The target was HyCI, a hydrogenase 3 maturation endopeptidase from an unclassified member of Candidatus Omnitrophota. The site on it combined two helical stretches with neighbouring loops, offering a mix of hydrophobic, polar and charged side chains to a 69-residue minibinder with two helices.

Target sequence: MKKNIKDKISRIVKKGGVVFMGVGNPLRSDDYAGLYVISKLKGDIFIDAGQMPENYTGRIAKIKPRKVLIVDAVDFKAAPGEIGIFDASQAGEFNFSTHGMSLGLFSSQLKQYGVESVLLVGIQPQSLEIKENTLSAVVKKTADELIEILKGGV

Starting binder: MRRRRRRRRRIARELPKTLTPKFIRMMKDYIEVIENGGSERIKEKAVRLLIKNAIQFAFVMRRLEREMR

Predicted structure:
């Protein structure tokens, strides 16, 4: 994981007030990445959203976080296992997400509940083949590094 | 307050327009896994996830309909 991305995530986590959502499909290889990350973390601030993050607005409104970070497999034309941070309000530009949802309007909805910002933490997939709960080695390495950052701030 | 209420209603009106085609794509993908997933265990899980997501979609759409009012 690039140092600048690691440092940015670490600063966000340390400041607190963050809810993390894992998004993906556990039957499609690296599209499981967001769910895998969340599965290794405990606490009310870690939400396994499956493919429907929009179903969790009530829970987010109750927590009243400062930020929401969505972990997902995203094709942003990088090398497999690369990680990026994007503003979800501009997610229409990232229509290549395998979960196929418009995060821009979801981000706007969360801001109505007082969320300051919604960020997409995207991991570049290597494989989307039909396989249950399976990550490629390069994606798993990035996911495990992210898990360690999130544990250190919790 | 009046500006926040208008924005909430606009989002509730617009969000279904993107959620419906995304839901359709998601259902088509689960059907592909059901038909071509290899193992019966994977196919069974795809059916369970299809049902779960359909129920979740219905709840989201009902909530958005309420927010439009």
């Amino acid at each position: 994981m690039k140092k600048n991305i690691k440092d940015k995530i670490s600063r966000i986590v340390k400041k607190g007030g963050v809810v993390f959502m894992g998004v993906g499909n556990p039957l499609r290889s690296d599209d499981y990445a967001g769910l895998y990350v969340i599965s290794k973390l405990k606490g009310d601030i870690f939400i396994d959203a499956g493919q429907m993050p929009e179903n969790y607005t009530g829970r987010i409104a109750k927590i009243k976080p400062r930020k929401v970070l969505i972990v997902d497999a995203v094709d942003f034309k990088a090398a497999p296992g690369e990680i990026g941070i994007f503003d979800a309000s501009q997610a229409g530009e990232f229509n290549f997400s395998t979960h196929g949802m418009s995060l821009g309007l979801f981000s706007s909805q969360l801001k109505q509940y007082g969320v300051e910002s919604v960020l997409l933490v995207g991991i570049q997939p290597q494989s989307l083949e039909i396989k249950e709960n399976t990550l490629s080695a390069v994606v798993k390495k990035t996911a495990d590094e992210l898990i360690e950052i999130l544990k250190g701030g919790v | 307050m009046r500006r926040r209420r208008r924005r909430r209603r606009r989002i509730a009106r617009e969000l279904p327009k993107t959620l419906t085609p995304k839901f359709i794509r998601m259902m088509k993908d689960y059907i592909e896994v059901i038909e071509n997933g290899g193992s019966e265990r994977i196919k069974e899980k795809a059916v369970r996830l299809l049902i779960k997501n359909a129920i979740q979609f219905a709840f989201v759409m009902r909530r958005l309909e309420r927010e439009m009012r």

Every structure here was computed, as was every verdict on whether a change strengthened, weakened or preserved binding. A script chose the substitutions, and each trial was built on and compared with the best design so far, called the reference.

The first trial, Glu14Asp, left predicted binding about level with the starting design. Glu14, in the binder's first helix, rested against the target's Leu105, and aspartate, one carbon shorter, only grazed it. That contact apparently counted for little, and the reference stayed as it was.

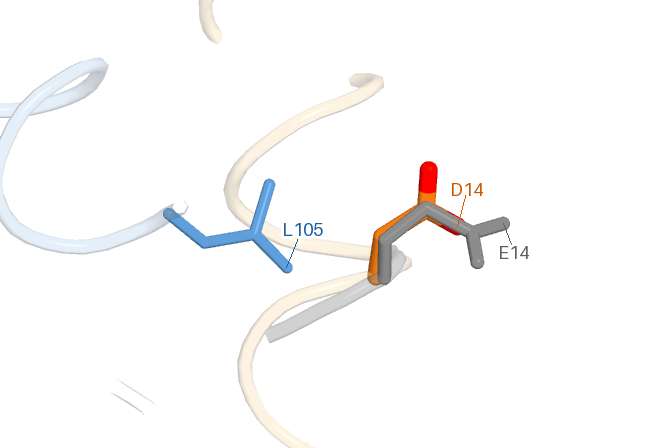
Glu14Asp beside the target's Leu105, with the old side chain in gray, the new one in orange and target residues in blue. Each close-up shows one of several predicted models, with close polar atoms joined by dashes; the discussion ignores those that don't recur across predictions.

The sequence containing Leu15Arg was predicted to bind more loosely. Leu15 had also leaned on the target's Leu105, whereas arginine found no lasting partner. Further along the helix, the binder's Arg7 lost the target's Gln112, and Ile11 lost Ser108 and Gln109. Replacing a leucine pairing with a charged side chain probably unsettled this whole end of the interface. Leu15 stayed.

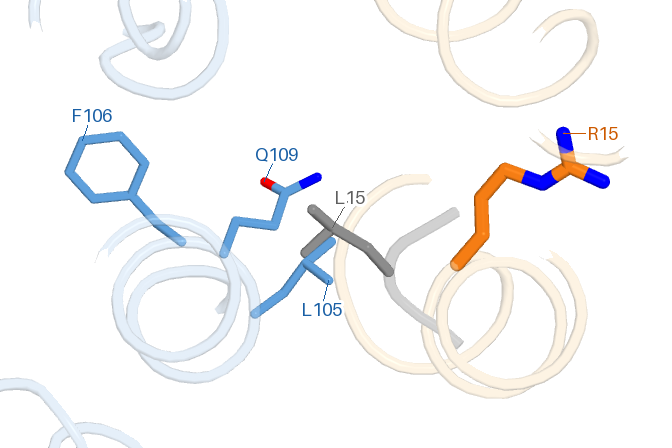
Leu15Arg with the target's Leu105, Phe106 and Gln109.

With Glu32Asp, the modelled binder bound about as readily as before. Both acids formed a salt bridge from the first helix to Arg28 in a target loop, which suggests that the charge was what this contact needed and that length had some leeway. The substitution was not carried forward.

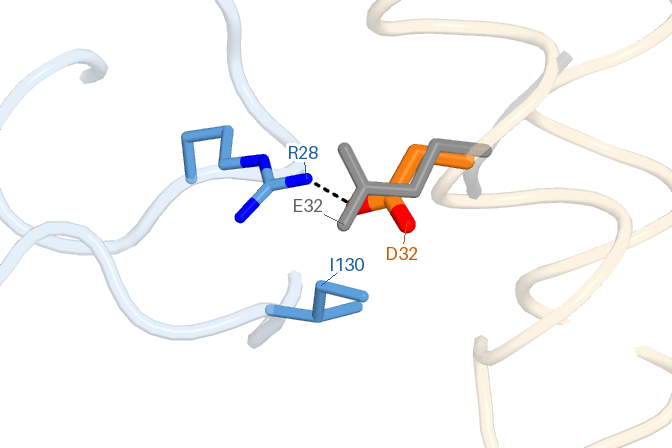
Glu32Asp with the target's Arg28 and Ile130.

Arg7Glu/Glu14Leu/Phe57Tyr/Leu64His seemed to hurt predicted binding. On the first helix, positions 7 and 14 kept their contacts with the target's Gln112 and Leu105. On the second, Phe57 had lain against the target's Met52, which tyrosine hardly reached, while position 64 only brushed Gln109 either way. The weakened methionine contact was one possible cause, but no single substitution could be blamed. The set was dropped.

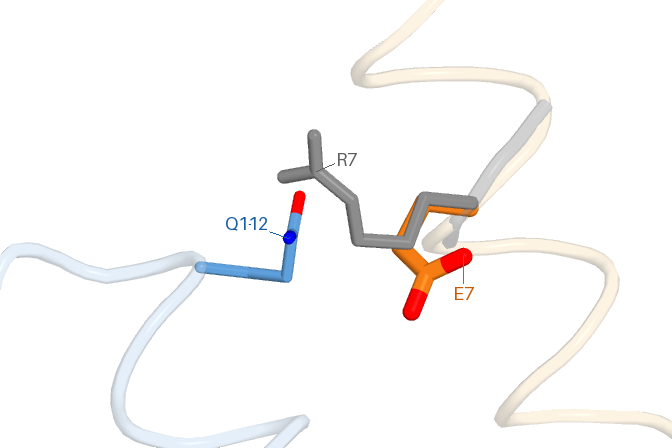
Arg7Glu, one of this trial's substitutions, beside the target's Gln112.

Tyr30Thr came out roughly on par with the reference in predicted affinity. The tyrosine, on the first helix, had both hydrogen-bonded to and rested on the target's Gln51, while the much smaller threonine made no steady contact. Elsewhere, the binder's Leu49 lost Pro26 and Phe57 lost Met52, but Val33 reached the target's Leu27 and Gln56 gained a hydrogen bond to Tyr56. These gains may have offset the losses. The reference kept its tyrosine.

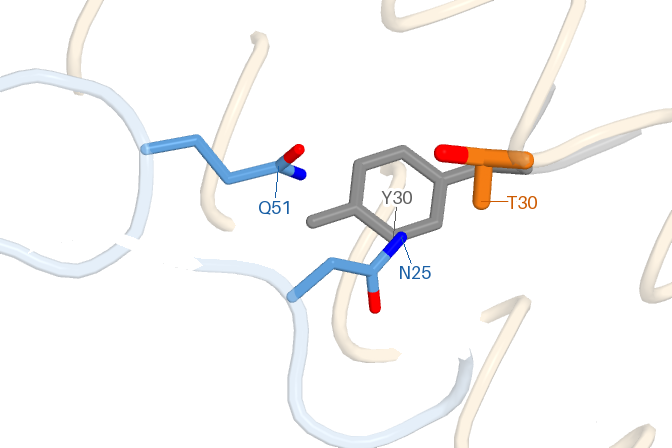
Tyr30Thr with the target's Asn25 and Gln51.

The design carrying Ile11His was expected to hold the target less tightly. Ile11 sat against Ser108, Gln109 and Gln112 on a target helix. Histidine kept the first two contacts and made a hydrogen bond to the third, so the contacts alone did not explain the decline. A branched hydrophobic side chain may simply have fitted this surface better than a flat, polar ring. Ile11 was retained.

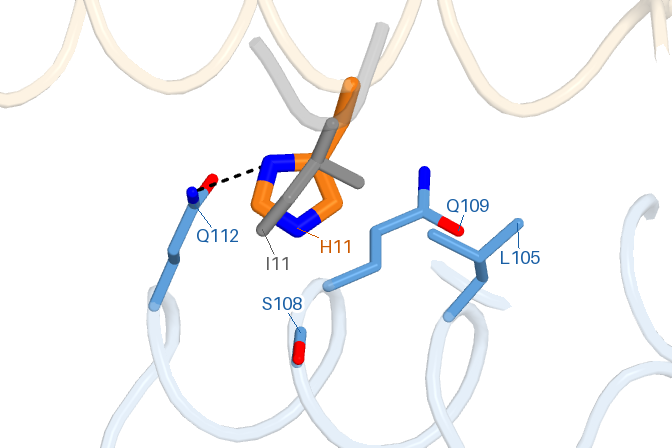
Ile11His with the target's Leu105, Ser108, Gln109 and Gln112.

After Lys45Asn, computed binding was essentially unchanged. From the second helix, Lys45 had stretched along the target's Leu27 and Glu132, forming a salt bridge with the latter. Asparagine kept only a hydrogen bond to Glu132, while the binder's Val60 picked up a contact with Met52. A neutral polar partner for the glutamate thus seemed tolerable, but it offered no advantage and was not adopted.

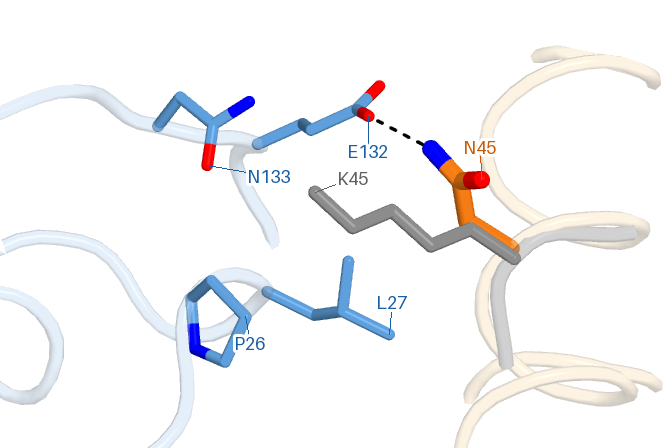
Lys45Asn with the target's Pro26, Leu27, Glu132 and Asn133.

Arg4Phe/Lys22Ser/Gln56Phe/Arg63Asn caused a large drop in predicted binding. Position 4 lost its faint touch on the target's Gln112, and shortening Lys22 traded a contact with Met101 for a glancing one with Ser102. On the second helix, Phe56 kept the target's Asn55 but not Met52, and Asn63 lacked the arginine's hydrogen bond to the Glu54 backbone.

The binder also shifted on the target. Its Thr18 moved from Ser102 to Leu105 and Val33 met Leu27, while Ile11 lost Ser108 and Asp29 lost its hydrogen bond to Asn25. The damage could not be traced to one substitution, and none was kept.

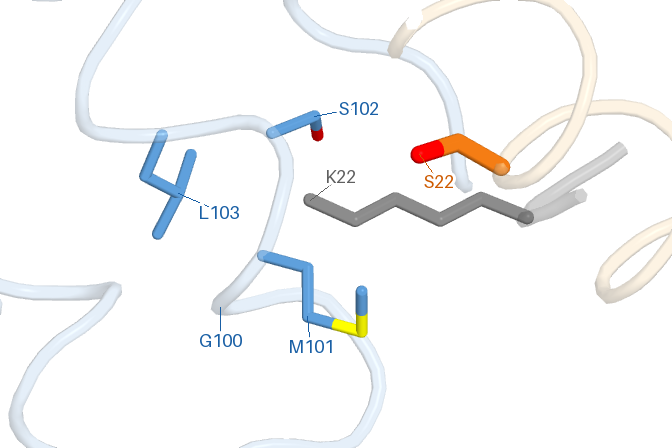
Lys22Ser, one of this trial's substitutions, with the target's Gly100, Met101, Ser102 and Leu103.

Val33Ile was predicted to bind more tightly than the reference. Valine, late in the first helix, had touched only the target's Ile130. With one more carbon, isoleucine kept that contact and also reached Leu27 and Arg28. Fuller packing between these loop residues probably outweighed the loss of the hydrogen bond from the binder's Asp29 to Asn25. This design became the reference.

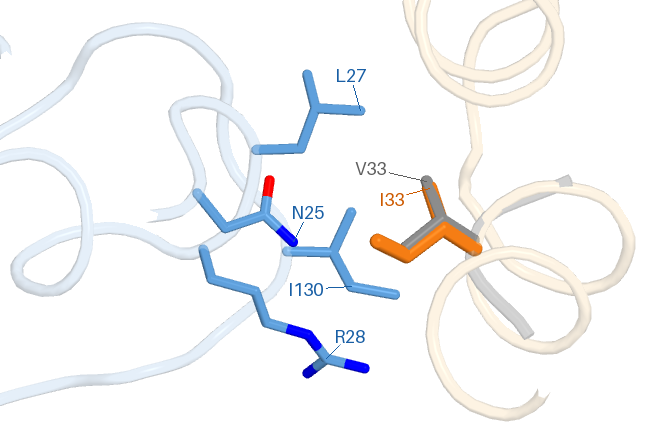
Val33Ile with the target's Asn25, Leu27, Arg28 and Ile130.

Adding Arg4Lys/Arg7Glu/Lys45Arg/Gln56Glu gave a design with stronger computed binding. Lys4 settled against the target's Gln112, which arginine had only skimmed, and Glu7 preserved its own contact there. Arg45 retained the lysine's packing on Leu27 and Glu132 and its salt bridge, then added a contact with Pro26 and a hydrogen bond to Asn133. Its broad guanidinium group can serve several partners at once, which plausibly suited these loops.

Glu56 stayed against the target's Met52 and Asn55 and gained a hydrogen bond to Tyr56, for which a carboxylate is a good acceptor. The credit belonged to the set, especially as Arg7Glu had also appeared in a weaker combination. All four substitutions entered the new reference.

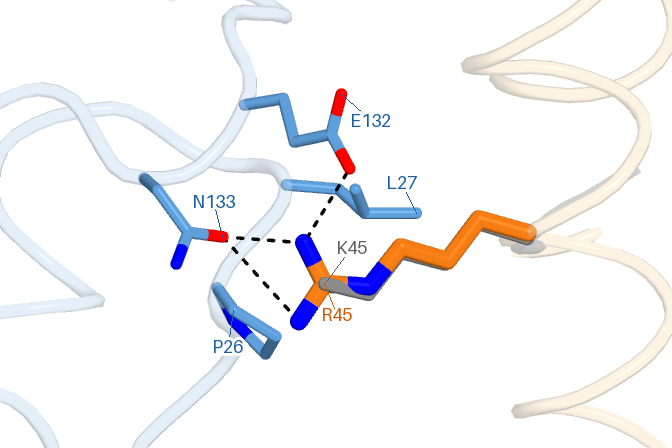
Lys45Arg, one of this trial's substitutions, with the target's Pro26, Leu27, Glu132 and Asn133.

With Met26Gln/Asn36Phe/Arg41Thr/Glu56Ala, the binder was predicted to engage the target far less readily. Gln26 kept the methionine's contact with the target's Gln51 and added a backbone hydrogen bond, and position 36 remained marginal to Ile130. On the second helix, however, Thr41 gave up the arginine's salt bridge to Glu132, and Ala56 lost Met52 and Tyr56 and scarcely reached Asn55.

The binder's Lys22, Ile33 and Arg45 also lost contacts with Gly100, Arg28 and Pro26, respectively. Shortening two well-connected side chains was a likely cause, though neither change was tested alone. The reference stood.

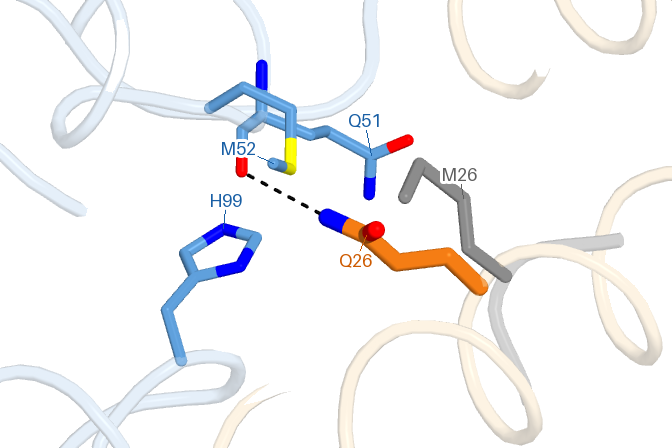
Met26Gln, one of this trial's substitutions, with the target's Gln51, Met52 and His99.

Phe23Met looked neutral for predicted binding. Neither side chain at this first-helix position made a steady contact with the target, so exchanging one hydrophobic residue for another presumably left the interface alone. Phe23 remained.

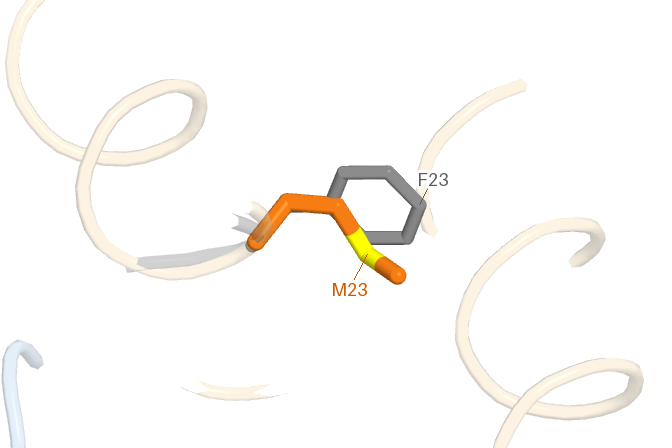
Phe23Met, with no target residue close enough to be drawn.

Ile33Leu/Arg45Phe/Glu56Val/Arg63Lys was predicted to be a much looser binder than the reference. It could not be placed on the target with confidence, so there were no new contacts to interpret. The substitutions reshaped the side chain lying against the target's Leu27, Arg28 and Ile130, and removed the groups that bonded to Glu132, Asn133 and Tyr56. Arg63, by then, had only grazed Thr57. Disturbing several anchors together may have been too much, and the set was discarded.

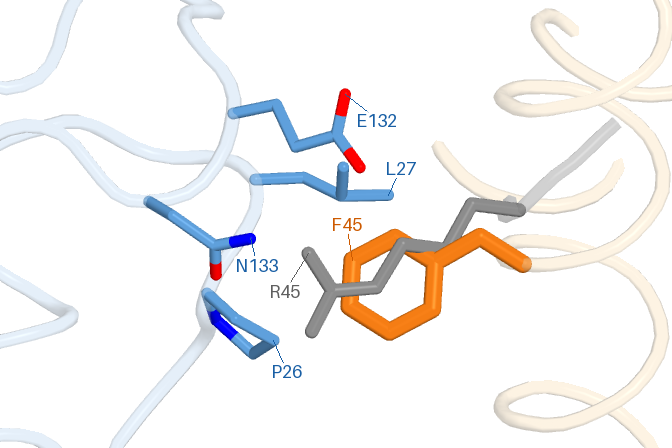
Arg45Phe, one of this trial's substitutions, with the target's Pro26, Leu27, Glu132 and Asn133.

The sequence containing Arg8Tyr/Met26Leu/Ala46Lys/Arg63Ser was expected to bind far more weakly, and it too had no reliable modelled position. Met26 had rested on the target's Gln51, but Arg8, Ala46 and Arg63 had made only passing contact with Gln112, Leu27 and Thr57. Those contacts did little to explain so large a fall. A long, charged lysine in place of alanine near Leu27, or a branched leucine at 26, might have crowded the interface. The reference was unchanged.

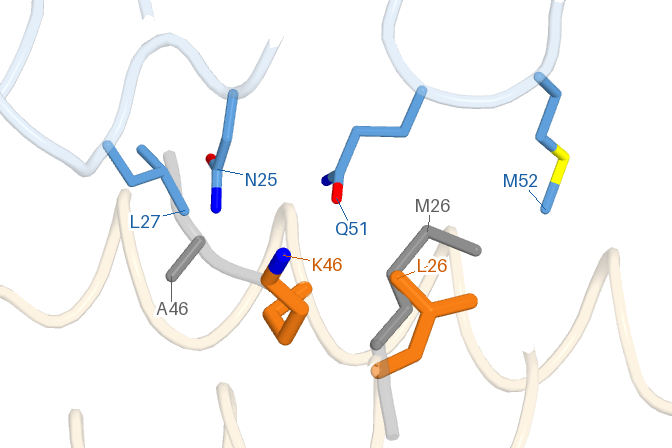
Met26Leu and Ala46Lys with the target's Asn25, Leu27, Gln51 and Met52.

With Ile24Ala, the binder was modelled as binding much as before. This first-helix position had no lasting target contact with either residue, which probably explained why trimming it mattered so little. It was not carried forward.

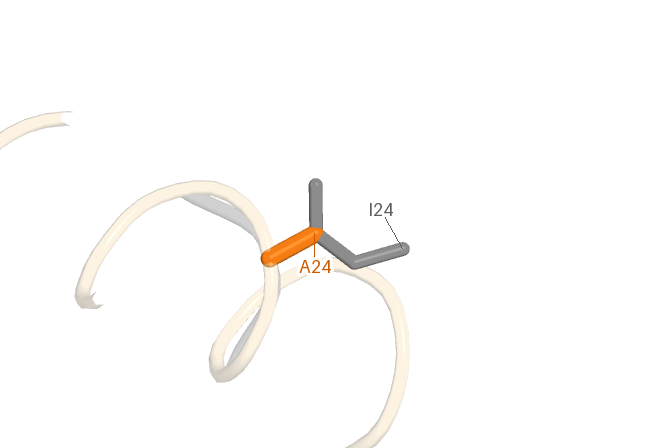
Ile24Ala, with no target residue near enough to be shown.

Val47Ala likewise appeared to leave predicted binding where it was. Neither valine nor alanine at this second-helix position engaged the target steadily, and the reference kept its valine.

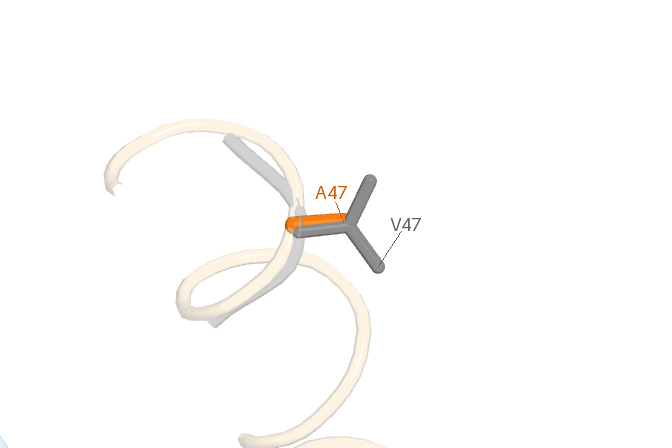
Val47Ala, with no target residue within drawing range.

The best design overall was therefore the one from the tenth trial, carrying Arg4Lys/Arg7Glu/Val33Ile/Lys45Arg/Gln56Glu. It was predicted to bind better than the starting design, with a confidently modelled interface.

Final binder: MRRKRRERRRIARELPKTLTPKFIRMMKDYIEIIENGGSERIKERAVRLLIKNAIEFAFVMRRLEREMR

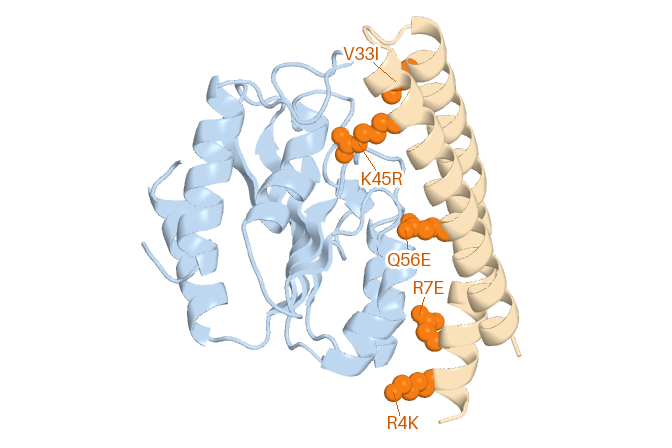
The final complex, with the target in pale blue, the binder in pale orange and side chains that differ from the start as orange spheres.

Taken together, the predictions favored hydrophobic side chains at both ends of the binder's first helix: Ile11 against the target's Ser108 and Gln109, Leu15 against Leu105, and Ile33 among Leu27, Arg28 and Ile130. These were the best-supported preferences, since each rested on a single substitution. On the second helix, the binder's Leu49 covered Pro26 and Leu27, while Phe57 and Val60 met Met52.

Around that packing, the favored design matched the target's polar groups. The binder's Asp29 and Glu32 faced Arg28, Lys22 paired with Glu54, and Arg41 and Arg45 paired with Glu132, with Arg45 also reaching Asn133. Its Glu56 lay against Met52 and Asn55 while bonding to the target's Tyr56. The evidence for Arg45 and Glu56 came from combined changes, and asparagine had been tolerated at 45.

Binder positions 23, 24 and 47 accepted the hydrophobic replacements tried, and 14, 30 and 32 accepted shorter residues. The predictions argued against histidine at 11 and arginine at 15. More tentatively, they discouraged combinations that shortened the charged side chains at 22 or 41, put nonpolar residues at 45 or 56, or added bulk at 46.